User: The target is a cupin type-2 domain-containing protein from Haloarcula, possibly just one domain of it: MGYHHFAVDDIEPTPDRPSVQRSISDAAGLDNAAVNVYEVAPGDDIPLAYHYHDDQEELFYVLSGTLAVETPEGTYEVDENEVFVVEPDSPQRAHNPESATESVKTIVIGAPAVDDVHPYDPE

The starting antibody Fv, heavy chain (HC) and light chain (LC), is: VH: QVQLLQSGAELVRPGSSVKISCKASGYGSTNAQIHWVKQRPGQGLEWIGQILIYNGKTHYNGNFRDKATLTADKSSSTAYMHLSSLTSEDSAVYFCARRRPQSLELRYWGQGTLVTVSA VL: DIQMTQSPASLSVSVGETVTITCRASENIYKYLIWYQQKQGKSPQLLVYAAKYLADGVPSRFSGSGSGTQYSLKINSLQSEDFGSYYCQHLVRTVPTFGAGTKLEIK

Where is the site?

Expert: It consists mostly of target loops, including T14–P18, L48–Y50 and parts of P112–D121, and is rich in aspartates. Numbering runs sequentially along each chain; antibody residues carry HC or LC, and the others are the target's. All structures and binding effects here come from computation rather than experiment. The starting design, our first running best, has no reliable pose.

User: What does HC Q102N in CDR-H3 do?

Expert: Without a settled pose, HC Q102 has no known partners. The change is predicted to be harmless but brings no gain. The shorter amide leaves the pose uncertain, and the running best stays.

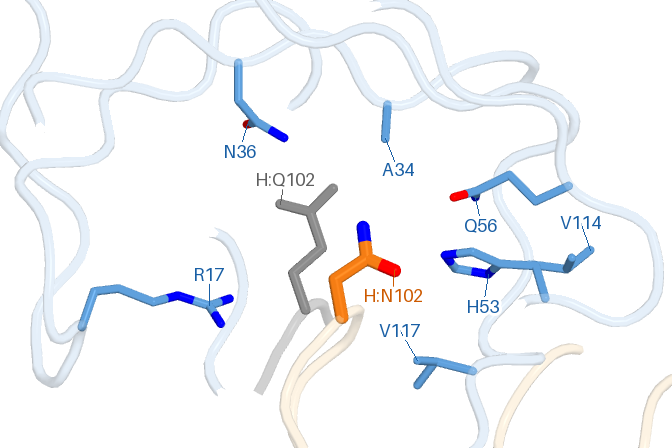
HC Q102N near target R17, N36 and Q56, with the old side chain gray, the new one orange and target residues blue. In every panel, a dashed line is a polar contact in that particular model; the description keeps to bonds found in a majority of the models.

User: And HC Q33R in CDR-H1?

Expert: The glutamine's contacts are likewise unknown. Arginine is predicted to be harmful and is dropped. No dependable pose emerges to explain why.

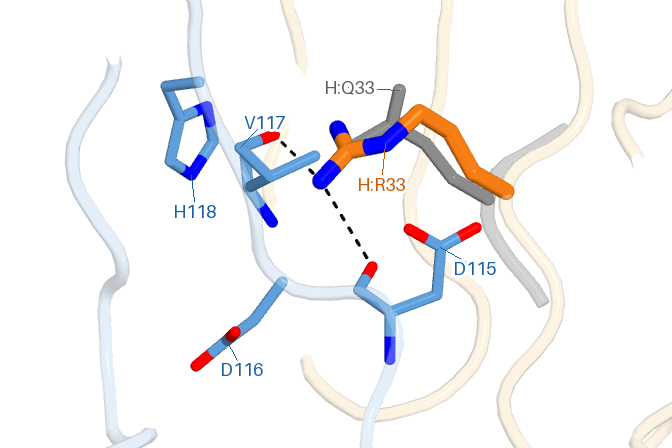
HC Q33R with target D115, D116, V117 and H118.

User: How about HC L104R in CDR-H3?

Expert: This swaps a hydrophobic side chain, as yet unplaced, for a charged one. It is predicted to be harmful, so leucine stays. The pose remains unresolved, and so does the cause.

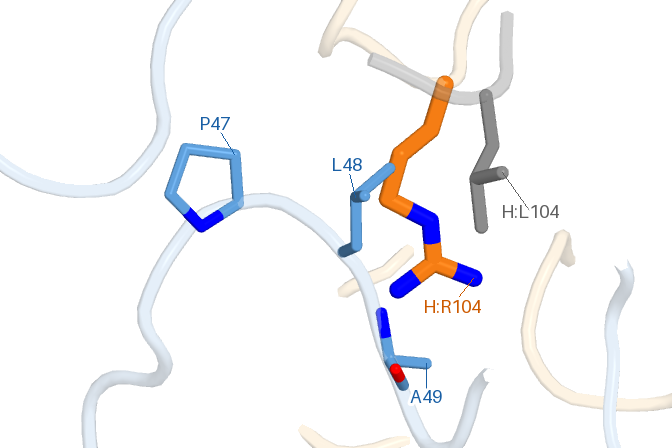
HC L104R with target P47, L48 and A49.

User: What about HC R100Y in the same loop?

Expert: The arginine has no assignable contacts. Tyrosine is predicted to be helpful, and this mutant becomes the running best. A credible pose appears, with HC Y100 resting against T14 and hydrogen bonding to D26. A rigid ring with a polar tip may anchor the loop better than a flexible charge.

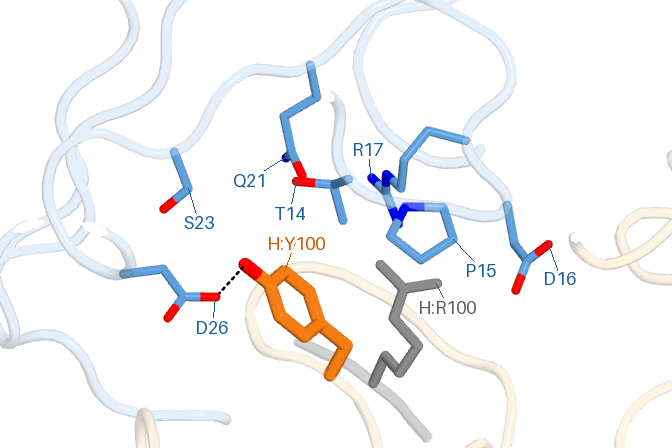
HC R100Y with target residues including T14 and D26.

User: Suppose HC Y100Q is paired with LC Y32F.

Expert: HC Y100 has the contacts just described, while LC Y32, in CDR-L1, lies against A49 and hydrogen bonds to the Y50 backbone. The pair is predicted to be harmful and is discarded. The pose becomes uncertain again. Losing the first ring or the second hydroxyl could be responsible; this mutant cannot separate them.

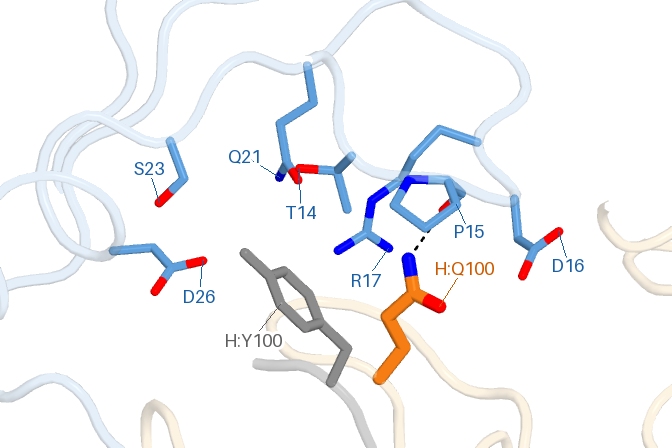
HC Y100Q with target residues including T14 and D26.

User: What happens with HC Y54K in CDR-H2?

Expert: The tyrosine packs against V114. Lysine is predicted to be very harmful and is not kept. The model no longer places the antibody reliably, which suggests that this hydrophobic spot needs a broad ring more than a positive charge.

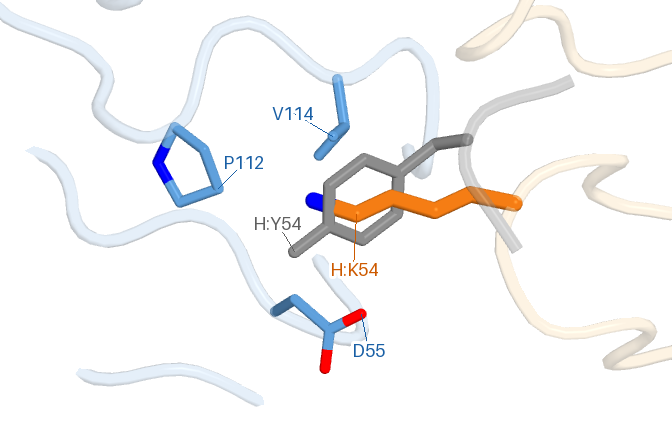
HC Y54K with target D55, P112 and V114.

User: And HC E105Q in CDR-H3?

Expert: The glutamate only grazes D16, R17 and L48. Its replacement is predicted to be helpful, giving a new running best. HC Q105 hydrogen bonds to the D16 backbone, and HC L52 gains packing against V114. The amide probably suits this spot because it can donate a hydrogen bond and puts no negative charge beside D16.

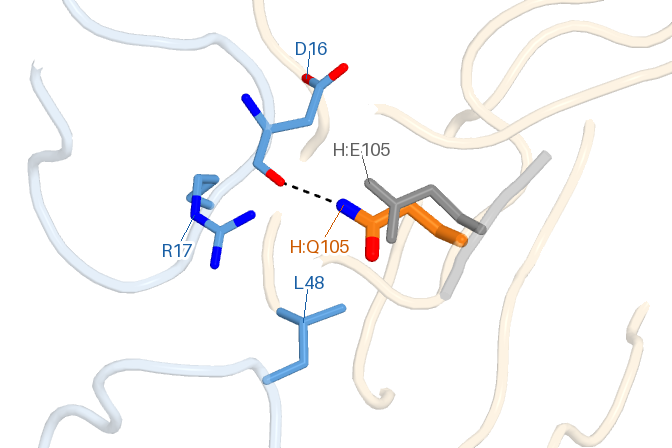
HC E105Q with target D16, R17 and L48.

User: What of HC P101L together with LC Y30L?

Expert: HC P101, in CDR-H3, just brushes R17. LC Y30, in CDR-L1, both packs against D121 and hydrogen bonds to it. Together the changes are predicted to be helpful, and both enter the running best. HC L101 lies along A113, V114 and D115, while LC L30 keeps only the packing on D121. The added nonpolar contact may outweigh the lost bond, but neither change can be credited alone.

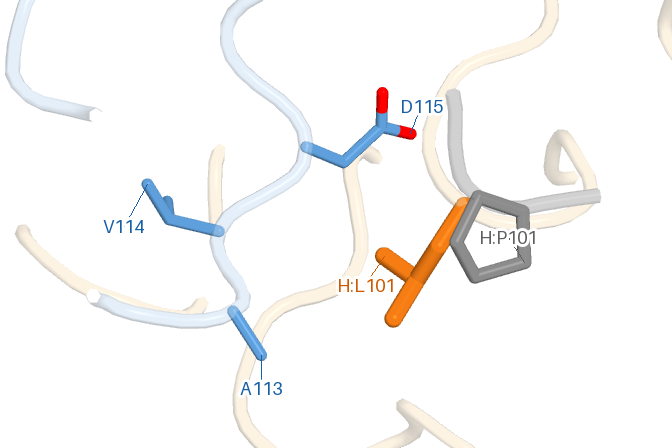
HC P101L with target A113, V114 and D115.

User: How does HC Q102L fare?

Expert: HC Q102 now hydrogen bonds to N36 and Q56, and through its backbone to R17. Leucine is predicted to be harmful, so glutamine remains. Only the backbone bond survives, and a nonpolar side chain presumably leaves those polar neighbors unsatisfied.

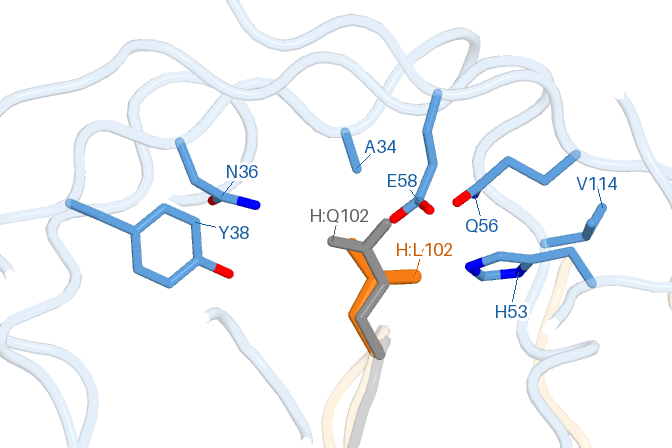
HC Q102L with target residues including N36 and Q56.

User: And the framework change LC Y49E?

Expert: The tyrosine covers D16, R17 and P18 and hydrogen bonds to the R17 backbone. Glutamate is predicted to be harmless, with no clear benefit, and the running best is unchanged. It keeps those contacts except P18, but brings a like charge near D16. Elsewhere, gains such as a salt bridge from LC R93 to D121 may offset losses such as the HC Q105 bond to D16.

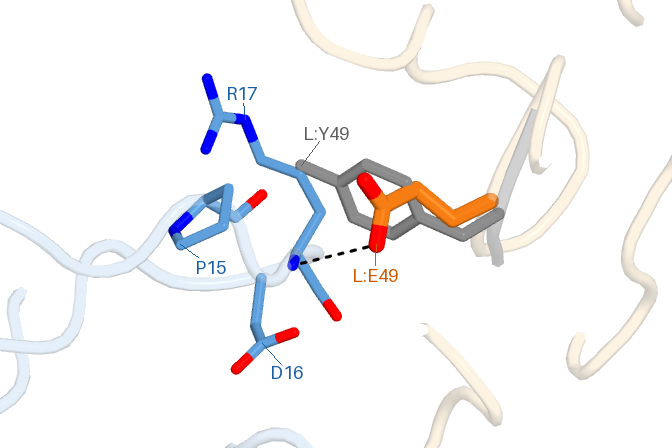
LC Y49E with target P15, D16 and R17, the old binder laid onto the new pose.

User: What about HC R99M with LC D56H?

Expert: HC R99, in CDR-H3, forms a salt bridge with D115. LC D56, in CDR-L2, touches P15 and bonds through its backbone to D16, despite their matching charges. The combination is predicted to be harmful, and neither change carries forward. HC M99 hardly reaches D115 and V117, while LC H56 keeps the backbone bond but loses P15. The missing salt bridge is a plausible cause, though the changes are not isolated and other contacts shift too.

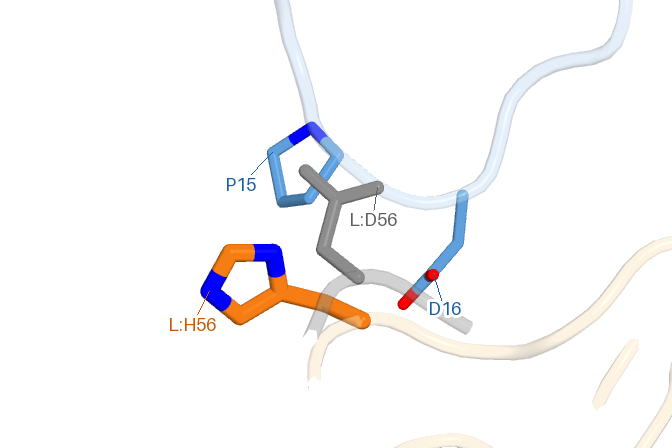
LC D56H with target P15 and D16.

User: What does HC Q102N do in the current running best?

Expert: The glutamine still bonds to R17, N36 and Q56. Here asparagine is predicted to be helpful, and it joins the running best. HC N102 packs against H53, D115 and V117, hydrogen bonds to the backbones of V114, D116 and V117, and bonds through its own backbone to D115. LC Y32 also moves its bond from the Y50 backbone to that of A49. The shorter amide seems to fit this stretch of main chain, an advantage that may depend on the changes kept since it first proved neutral.

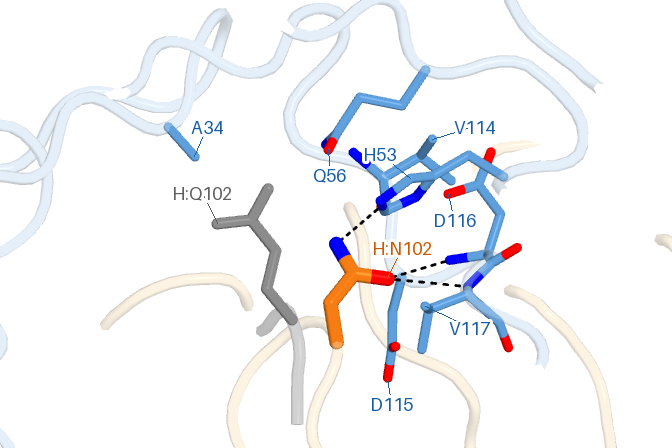
HC Q102N with target residues including H53 and V114–V117.

User: And HC R107F in CDR-H3?

Expert: The arginine lies against P15 and D16 and forms a salt bridge with D16. The prediction is that phenylalanine is very harmful, so arginine stays. The ring makes no lasting target contact, and HC N102 loses its hold on H53 and V114. The charge pair probably helps seat the whole loop.

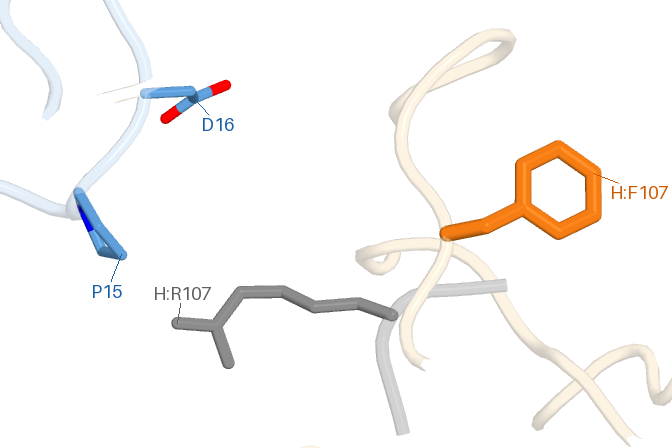
HC R107F with target P15 and D16.

User: How does HC Q33R behave in this background?

Expert: HC Q33 touches D115 and hydrogen bonds to its backbone. Arginine is again predicted to be harmful and is left out. It keeps both contacts but adds no salt bridge. HC L101 gains packing, yet HC N102 loses contacts with H53, V114 and D115, so the longer side chain may unsettle CDR-H3.

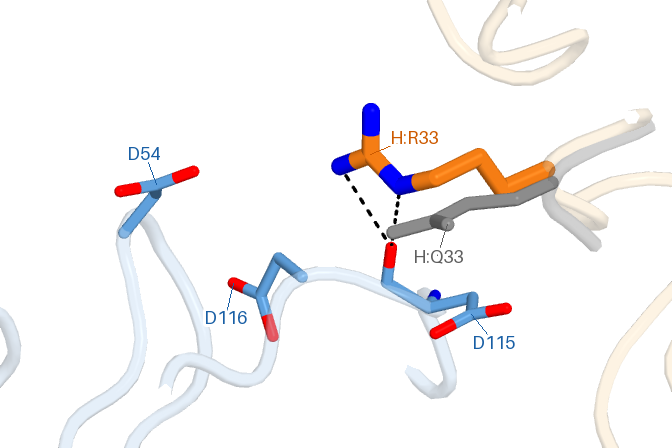
HC Q33R with target D54, D115 and D116.

User: Which design comes out best overall?

Expert: The one carrying HC R100Y, HC P101L, HC Q102N, HC E105Q and LC Y30L. It is predicted to be far better than the start, with a confidently modelled interface.

Its sequences are: VH: QVQLLQSGAELVRPGSSVKISCKASGYGSTNAQIHWVKQRPGQGLEWIGQILIYNGKTHYNGNFRDKATLTADKSSSTAYMHLSSLTSEDSAVYFCARRYLNSLQLRYWGQGTLVTVSA VL: DIQMTQSPASLSVSVGETVTITCRASENILKYLIWYQQKQGKSPQLLVYAAKYLADGVPSRFSGSGSGTQYSLKINSLQSEDFGSYYCQHLVRTVPTFGAGTKLEIK

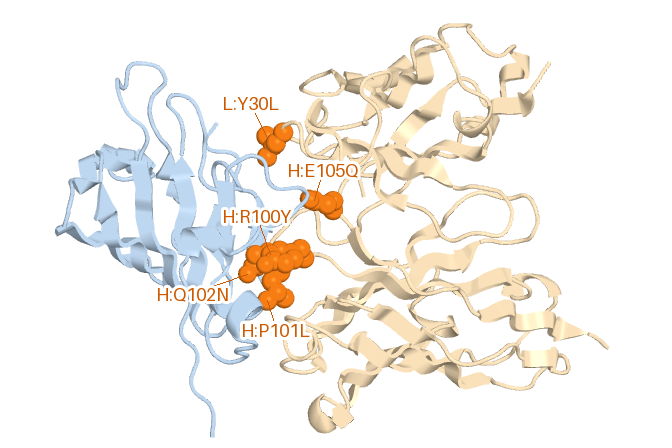
The whole final complex, with the target pale blue, the binder pale orange and side chains that differ from the start as orange spheres.

User: What does this target want from a binder?

Expert: The predictions favor a grip on two loops. Along P112–V117, they favor an aromatic ring at HC Y54, a short amide at HC N102 and glutamine at HC Q33. HC R99 pairs with D115, and HC L101 packs against it. Along T14–P18, they favor tyrosine at HC Y100, a neutral amide at HC Q105 and a positive charge at HC R107, while LC Y49 tolerates glutamate. HC L104 and LC Y32 add packing against P119. The evidence for HC R99, HC L101, LC L30 and LC Y32 is weaker, since those positions change only in pairs.

The predictions argue against putting hydrophobic side chains at HC positions 102 and 107, and against adding positive charge simply because the site is acidic: arginine at HC 33 or HC 104 and lysine at HC 54 are all predicted to be harmful.